The target is the Phhb protein from Scheffersomyces: MSKLLGSKVVLEQLKVINSLGKTNRWSLQPLATNNGSSYLTAKYQLKTFKTTWKFLNEVAKTADELRHHPTIETTYNKIDIKLTTHDEENHVTELDLELAKAIEEIYTTKFDKSAS

The starting antibody Fv, with heavy (H:) and light (L:) chains each numbered sequentially: VH: EVQLVESGAEVKKPGASVKVSCKASGYDFTFALIHWVRQAPGQRLEWMGWILPRRGSTKYSQKFQDRVTITRDTSASTAYMELSSLRSEDTAIYYCARQLLLPPLSPEDLDKNDYYYWGQGTLVTVSS VL: QSALTQPASVSGSPGQSITISCTGTSSDIGGYTPISWFQQHPGKAPKLMLYDASKRASGVSSRFSGSKSGNTASLTISGLQAEDEADYYCSSGWILRPLVFGGGTKLTVL

In silico complex, binder last:
């Protein structure tokens, strides 16, 4: 059984993840290595530094439970997240998709006030 | 072709521990969850916890978290559930169940890999 | 945490349709939480019938269908047959959430 997902499967799963919110924030991006490596990426912007770190702490808790970790870049209230499976030669796996889905759910249910 | 074969029935005394094994075959053991679910005679299914074998990460039911330990041996494609401080009310059939990480998207994906597969169950009897 | 509510029993005559409900909270059933249905005959392990609320597992008859609306998932069996007599369980959960089972429904075919 292959652990690596084809781009068609990944893109269909991203439709599910993006439907949790009202944005198409999660996308699949290739890496420049030409071996089919890729990552999932999304950007988040919260209202305050404090709220940003409350969100990041929820993300960290979720990643720790799965023992699967994102790359996170943050500046004040802005967050860039990248997900790939490094021990699968930086290919996207089911673990990346499950973590992306959890992160989007955390945001939409606990931190996104625009729908209310 | 997917098989989950559990270890044989056990009889234990109160206060002892039991360790049930679940040997998997027919799929990539490291990329699916193994749940442990028990069922006392005539009772409902009761979730105990899961393990993700690739990472060794676990999650436990609050009811069992102080007494249950779930582990795996990836080289043997085997998951284990150990329940300590046994009581008579722990008499039950203990199932392992494999769940794929992603629900299958289409019918052709189901040919060999249903979302859940269950082991045959292991009867654990706790009596004095 | 939360539990899923199912009727304790349902019954029907051969050839009829029956529906088994499974009710939870918005976090258990609402939104995009995966819902599965299992059939269990006496002395046997559970068998997956439906997953993701409405998708049939391999080899499951089209007589079995499922839906989800609000906080309630439903399993419908049409063309009821004697072999459908069993216990039915719903479950809810993601990988990162505790798996929750309903209390089970005994289906009797009269």
């Amino acid at each position: 059984m292959s652990k690596l997902l084809g781009s068609k499967v990944v893109l269909e799963q991203l439709k599910v993840i993006n439907s949790l919110g009202k944005t198409n924030r999660w996308s699949l991006q290739p890496l420049a290595t030409n071996n089919g490596s890729s990552y999932l990426t999304a950007k988040y912007q919260l209202k305050t530094f404090k709220t940003t770190w409350k969100f990041l702490n929820e993300v960290a808790k979720t990643a720790d439970e799965l023992r699967h970790h994102p790359t996170i870049e943050t500046t004040y209230n802005k967050i860039d997240i990248k997900l790939t499976t490094h021990d699968e030669e930086n290919h996207v796996t089911e673990l990346d998709l499950e973590l992306a889905k959890a992160i989007e759910e955390i945001y939409t249910t606990k931190f996104d006030k625009s729908a209310s | 072709e997917v098989q989950l074969v559990e270890s044989g029935a056990e009889v234990k005394k109160p206060g002892a521990s039991v360790k049930v094994s679940c040997k998997a075959s027919g799929y990539d053991f490291t990329f699916a969850l193994i749940h442990w679910v028990r069922q006392a005679p005539g009772q409902r299914l009761e979730w105990m916890g899961w393990i993700l074998p690739r990472r060794g990460s676990t999650k436990y039911s609050q009811k069992f978290q102080d007494r249950v330990t779930i582990t795996r041996d990836t080289s043997a494609s085997t998951a284990y559930m150990e329940l300590s401080s046994l009581r008579s009310e722990d008499t039950a059939i203990y199932y392992c169940a494999r769940q794929l990480l992603l629900p299958p998207l289409s019918p052709e994906d189901l040919d060999k890999n249903d979302y859940y597969y269950w082991g045959q169950g292991t009867l654990v009897t706790v009596s004095s | 945490q939360s539990a899923l509510t199912q009727p304790a029993s349902v019954s029907g005559s051969p050839g009829q349709s029956i529906t088994i409900s499974c009710t939870g909270t918005s976090s258990d059933i609402g939104g995009y939480t995966p819902i599965s249905w299992f059939q269990q005959h006496p002395g046997k392990a559970p068998k997956l019938m439906l997953y993701d609320a409405s998708k049939r597992a391999s080899g499951v008859s089209s007589r079995f269908s499922g839906s989800k609306s609000g906080n309630t998932a439903s399993l419908t069996i049409s063309g009821l047959q004697a072999e459908d007599e069993a216990d039915y369980y719903c479950s809810s959960g993601w990988i990162l959430r505790p798996l929750v089972f309903g209390g089970g429904t005994k289906l009797t075919v009269l």

Every structure and binding effect described here is a computed prediction, and none is an experimental finding.

The first trial is H:L101→P, and predicted binding to the target gets much worse. In the starting design, our incumbent for now, this CDR-H3 leucine lies against E94 and L95 on a target helix. With proline the model cannot place the antibody with any confidence, so there are no new contacts to inspect. Proline shortens the side chain, removes the backbone NH and restricts the loop, and any of these could spoil the fit.

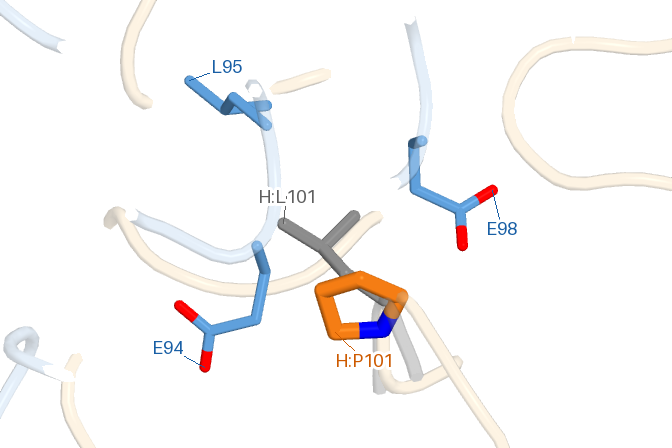
H:L101→P is overlaid on the incumbent's pose near target E94, L95 and E98, with the old side chain gray, the new one orange and target residues blue. The close-ups each come from a single predicted structure, whose polar contacts are dashed; the text follows the consensus of the predictions, so the two can differ.

Next comes H:R55→K + H:L102→P, which seems to leave predicted affinity about intact. In CDR-H2, H:R55 hydrogen-bonds with target R67 and H68, rests against R67 and L95, and forms a salt bridge with D87. Lysine keeps everything but the salt bridge. In CDR-H3, the proline retains the leucine's contact with target Q13 and gives up E94. Meanwhile H:R54 lets go of target D87, pairs with E94 and shifts its packing from E88 to T93, and H:F31 reaches target L4. Losses and gains may roughly cancel, and the incumbent stays.

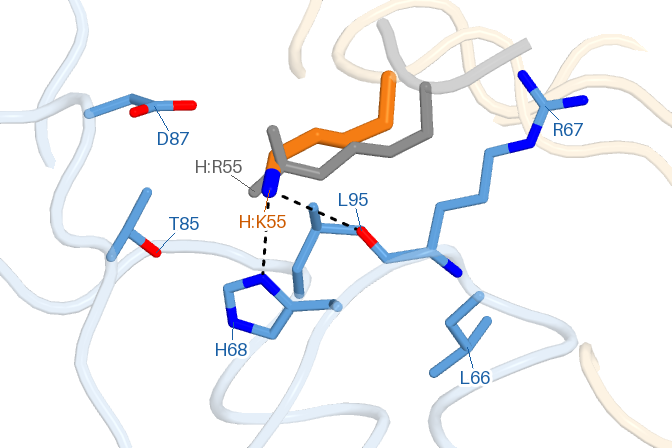
H:R55→K is shown with target L66, R67, H68, T85, D87 and L95.

Against the target, H:R55→S makes for a far worse binder in the prediction, with no dependable pose. Serine has neither the reach to lie along target R67 and L95 nor the charge to answer D87. Since lysine was tolerated without that salt bridge, I suspect a long, basic side chain matters more than the particular ion pair.

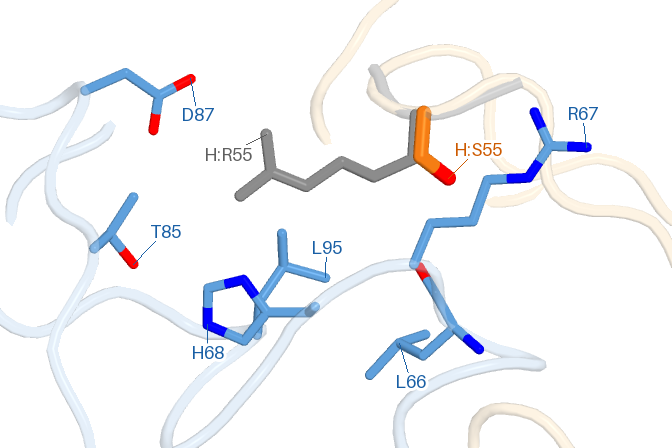
H:R55→S is placed on the incumbent's pose beside target R67, H68, D87 and L95.

Per the model, H:L101→D + L:Y32→Q probably lowers affinity for the target by a wide margin. The complex no longer settles into a reliable arrangement. Aspartate would put a negative charge where leucine packed beside target E94, while glutamine removes the CDR-L1 ring that lay against target S19 and L20 and hydrogen-bonded to the S19 backbone. Either could be costly, and this trial cannot separate them.

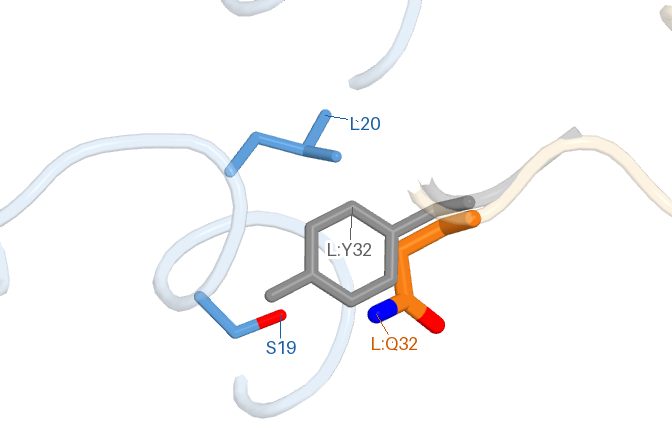
L:Y32→Q is overlaid on the incumbent's pose next to target S19 and L20.

Judged against the incumbent, the H:L105→I variant's predicted hold on the target is neither firmer nor looser. This CDR-H3 leucine only grazes target V9, E12 and Q13, and isoleucine settles against E12. Moving a branch on a peripheral hydrophobic side chain apparently matters little, so we keep leucine.

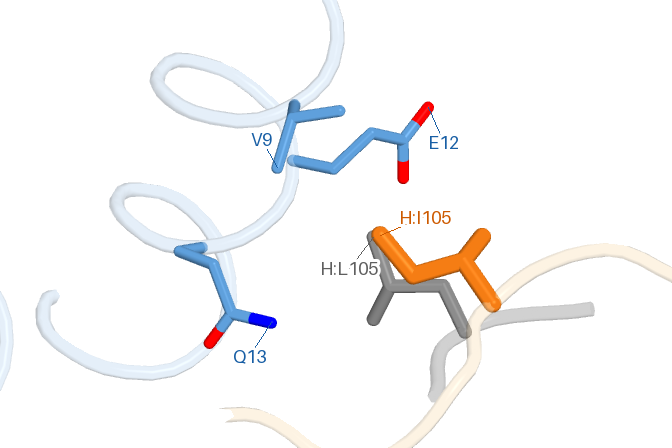
H:L105→I is shown alongside target V9, E12 and Q13.

As a variant of the incumbent, H:D28→V + H:S57→D is predicted to be a much weaker binder, and its placement is uncertain. H:D28, in CDR-H1, touched the target's N-terminal M1. H:S57, in CDR-H2, hydrogen-bonded to the backbone of target L66 and sat against L66 and R67. An aspartate there cannot ordinarily donate to a backbone carbonyl and would bring its charge near target D64 and E65. That makes it my main suspect, though the valine may contribute.

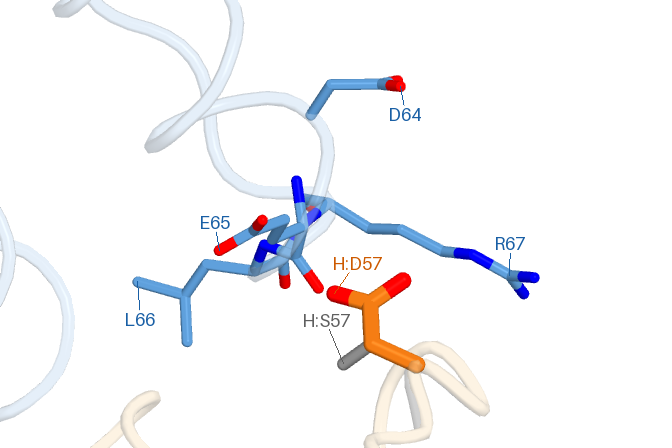
H:S57→D is placed on the incumbent's pose near target D64, E65, L66 and R67.

Now, when it comes to H:F31→L, predicted binding stays about where it was. The CDR-H1 phenylalanine rests on target T93, whereas leucine just brushes E94, and elsewhere H:L105 closes onto target E12. The aromatic ring appears dispensable, but with nothing gained we leave it in place.

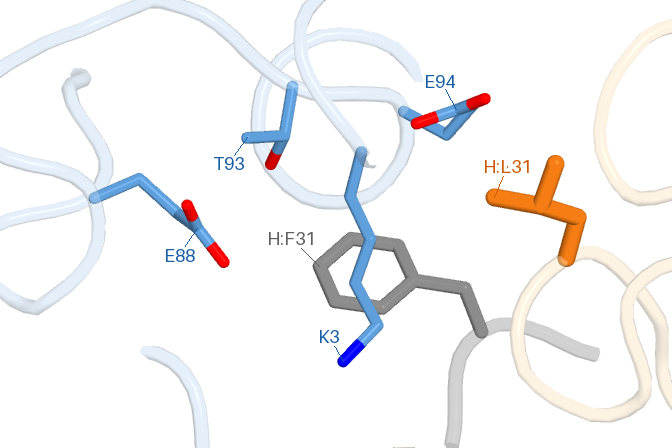
H:F31→L is shown with target K3, E88, T93 and E94.

H:L102→Y seems to diminish predicted affinity severely. The leucine sits between target Q13 and E94, which belong to different helices, and with tyrosine no convincing complex emerges. Given that the compact proline was tolerated here in a paired trial, the space may simply be too tight for a ring this large.

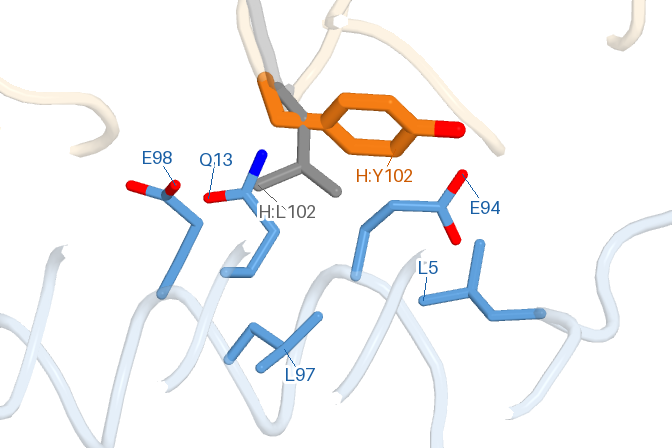
H:L102→Y is overlaid on the incumbent's pose among target L5, Q13, E94, L97 and E98.

Against the target, H:L102→F makes for a much worse binder too, according to the model, which again finds no trustworthy pose. Phenylalanine is tyrosine without the hydroxyl, so burying that polar group cannot be the whole problem. The bulk and flat shape of the ring are the likelier obstacle between target Q13 and E94.

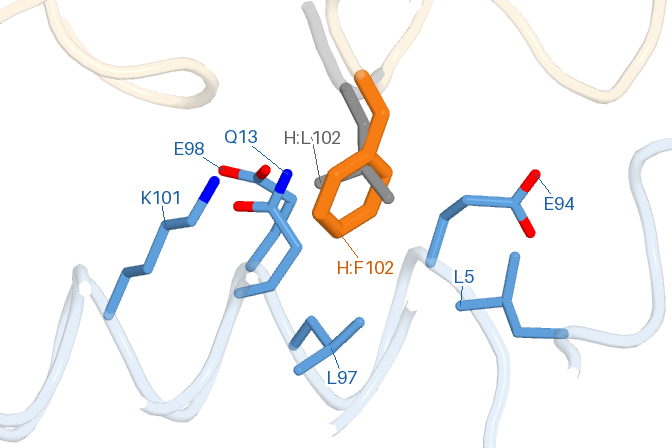
H:L102→F is shown with target L5, Q13, E94, L97, E98 and K101.

Per the model, H:R55→T probably lowers affinity sharply, leaving the binding mode unresolved. Threonine offers one methyl group more than serine, but it is still short and neutral, a poor substitute for an arginine that spans target R67, D87 and L95. The position appears to need length, positive charge or both.

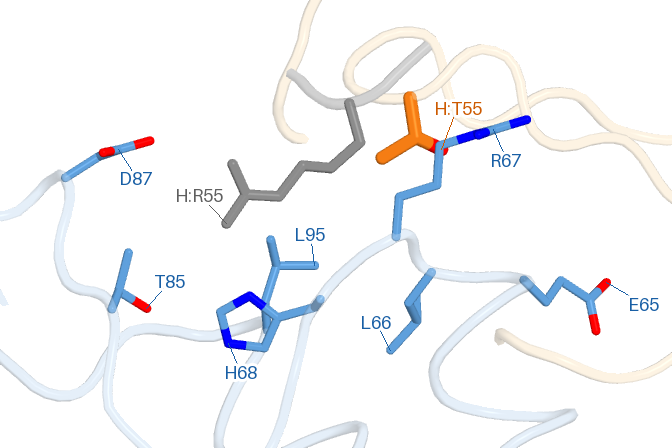
H:R55→T is shown beside target R67, H68, D87 and L95.

Judged against the incumbent, the H:S57→N variant's predicted hold is firmer. Where serine hydrogen-bonded to the backbone of target L66, asparagine bonds to that of E65, keeping the packing on R67 but not on L66. Nearby, H:R54 moves its packing from target E88 to L95, and H:R55 loses its bond to target H68. The longer neutral donor may suit the exposed carbonyls at the end of this helix, as aspartate, similar in shape, would not. This variant becomes the incumbent.

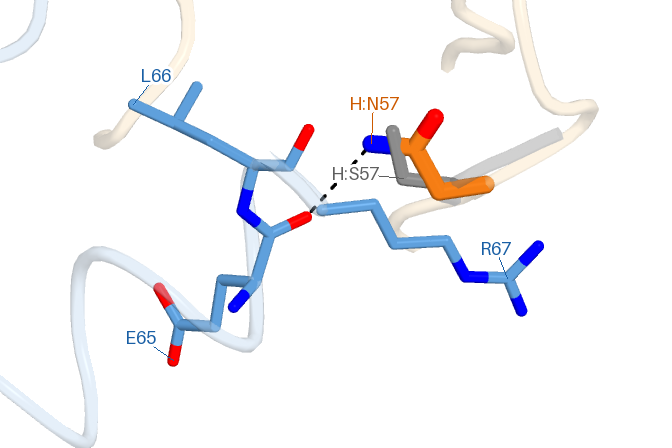
H:S57→N is shown next to target E65, L66 and R67.

As a variant of the new incumbent, H:P103→M is a weaker binder in the prediction. This CDR-H3 proline scarcely meets target Q13, and methionine, which has a backbone NH, gains a main-chain hydrogen bond to it. H:F31, H:R55 and H:L102 also pick up contacts, with target E94, H68 and L5 respectively. However, H:L101 comes off target L95, and both H:L102 and L:W94 come off E98. I read this as a shift that costs more in central packing than it earns elsewhere. Proline stays.

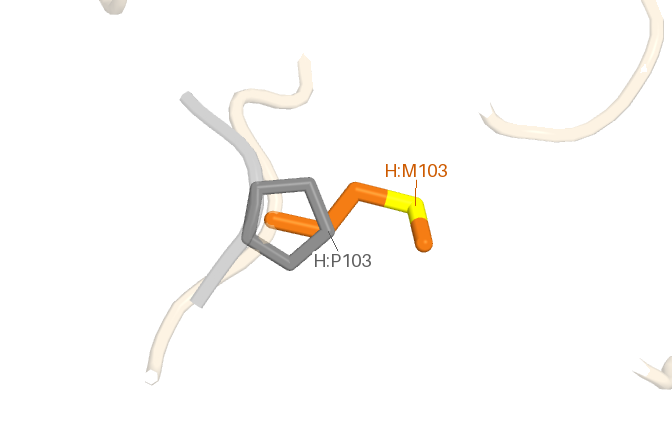
H:P103→M is shown with no target residue close enough to be drawn.

Now, when it comes to L:Y32→W, predicted binding gets better. In the incumbent's model, the tyrosine lies against target L20, K101 and E105 and hydrogen-bonds to T108 and the backbone of L20 and G21. Tryptophan gives up those bonds, keeps a main-chain bond to K101, and extends the packing to G21, E104 and T108. The broad indole covers more of the surface where two target helices run together, which seems to be worth more than the lost polar contacts. We carry it forward alongside H:N57.

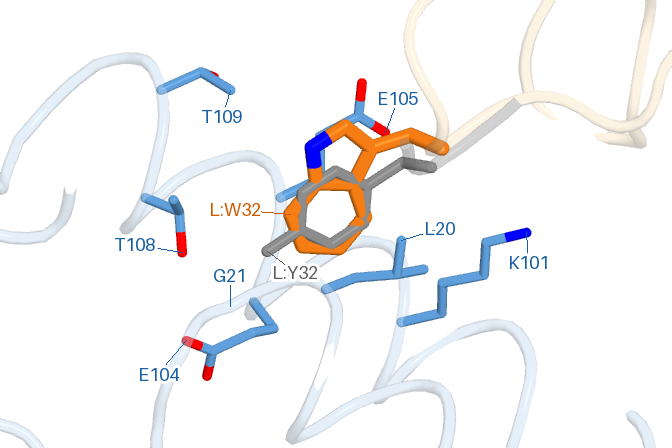
L:Y32→W is shown with target L20, G21, K101, E104, E105, T108 and T109.

H:K59→L seems to diminish predicted affinity drastically, and the model loses confidence in the pose. This CDR-H2 lysine forms a salt bridge with target E65, which leucine cannot do. Putting a hydrophobic group beside an exposed carboxylate, and taking positive charge away from a binder facing so many acidic residues, could both contribute.

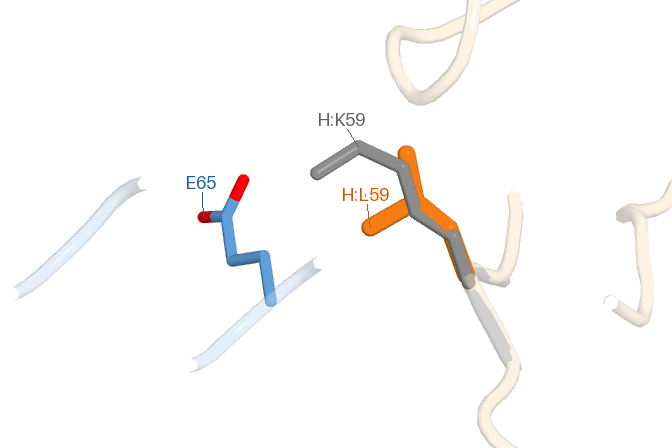
H:K59→L is placed on the incumbent's pose opposite target E65.

Against the target, H:N57→S + H:L101→F makes for a far worse predicted binder, without a well-defined complex. The first replacement undoes an earlier gain, removing the asparagine that here bonds to the backbone of target E65 and L66. The second puts a large ring where leucine fitted against target E94 and L95. Serine supported a pose in the starting design, so I suspect the phenylalanine, although it was not tested alone.

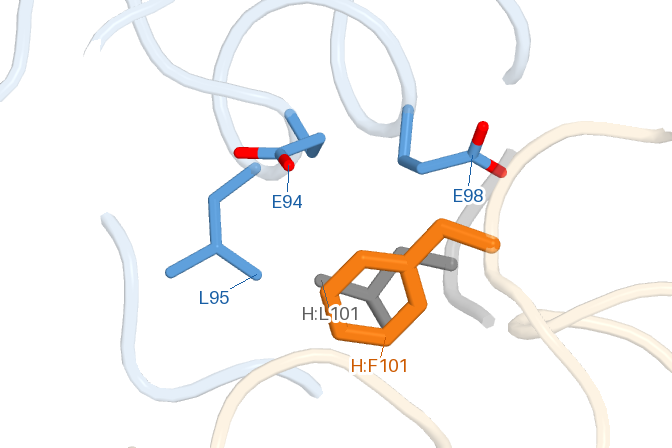
H:L101→F is shown beside target E94, L95 and E98.

Per the model, H:G56→Q + H:L101→Q probably lowers affinity a great deal, and again no pose can be trusted. H:G56 only skims target R67, but glycine may allow a CDR-H2 turn that other residues would strain. Glutamine at H:101 would set a polar amide against target L95. We cannot apportion the loss, though every variant lacking H:L101 has fared badly.

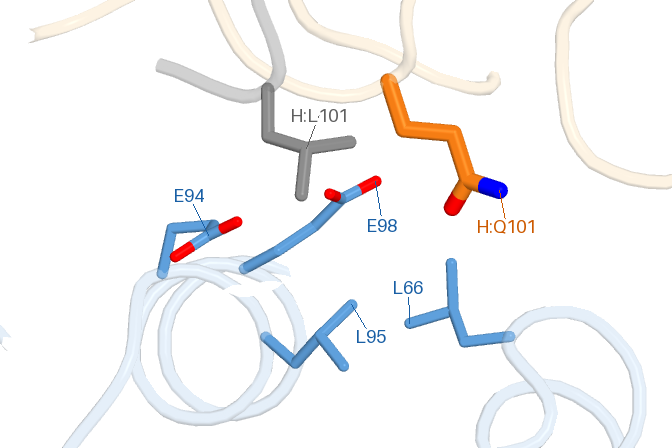
H:L101→Q is shown with target L66, E94, L95 and E98.

Judged against the incumbent, the H:P103→I + L:W94→R variant's predicted hold is firmer. In CDR-L3, tryptophan packed against target E98, K101 and A102, and arginine instead forms salt bridges with E98 and E105. Isoleucine makes the main-chain hydrogen bond to target Q13 that proline could not. H:F31 gains packing on target E94 and H:L105 on V16, while H:L102 leaves E98 and L:W32 loses its bond to K101. The H:K59 salt bridge to target E65 also goes, so that ion pair alone may not explain the earlier leucine result.

Matching the acidic helix with arginine is an attractive explanation, especially as methionine at H:103 made the same Q13 bond and still did worse. Neither replacement was tried alone, however, so the credit stays with the pair, and both are kept.

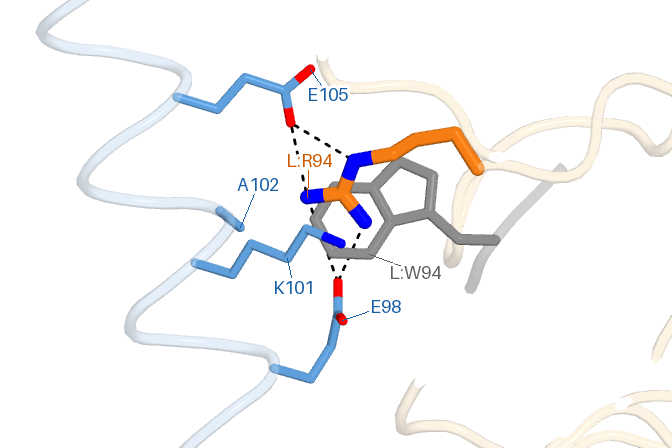
L:W94→R is shown with target E98, K101, A102 and E105.

That leaves H:S57→N + H:P103→I + L:Y32→W + L:W94→R as the best design of the run, with a confidently modelled interface and far better predicted binding than the start.

Its sequence is: VH: EVQLVESGAEVKKPGASVKVSCKASGYDFTFALIHWVRQAPGQRLEWMGWILPRRGNTKYSQKFQDRVTITRDTSASTAYMELSSLRSEDTAIYYCARQLLLIPLSPEDLDKNDYYYWGQGTLVTVSS VL: QSALTQPASVSGSPGQSITISCTGTSSDIGGWTPISWFQQHPGKAPKLMLYDASKRASGVSSRFSGSKSGNTASLTISGLQAEDEADYYCSSGRILRPLVFGGGTKLTVL

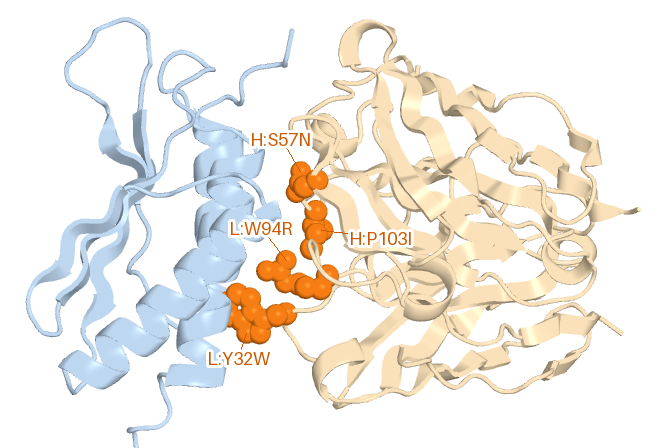
The whole final complex is shown with the target pale blue, the binder pale orange and the side chains that differ from the start as orange spheres.

For this target, the predictions favor compact hydrophobic packing surrounded by long basic side chains. At the center, keep leucine at H:101 against target E94 and L95, and a modest nonaromatic residue at H:102 against Q13, E94 and L97. L:I95 and L:L96, never varied, continue the packing over target E98, E65 and L66. A large aromatic does belong at L:32, where tryptophan spreads from target L20 and G21 across to K101, E104, E105 and T108.

Around that core, the model favors arginine or possibly lysine at H:55, facing target R67 and D87, with the unvaried H:R54 also pairing with D87. It prefers asparagine at H:57 for the target E65 backbone, and lysine over leucine at H:59. Arginine at L:94, between target E98 and E105, is favored together with isoleucine at H:103. H:31 and H:105 each tolerate a conservative hydrophobic replacement, and H:D109 sits near the like-charged target E12, an untested point of possible repulsion.

The predictions argue against short neutral residues at H:55, aromatics at H:102, proline at H:101 and methionine at H:103. On the weaker evidence of paired replacements, they also discourage acidic, polar or aromatic residues at H:101 and an acid at H:57.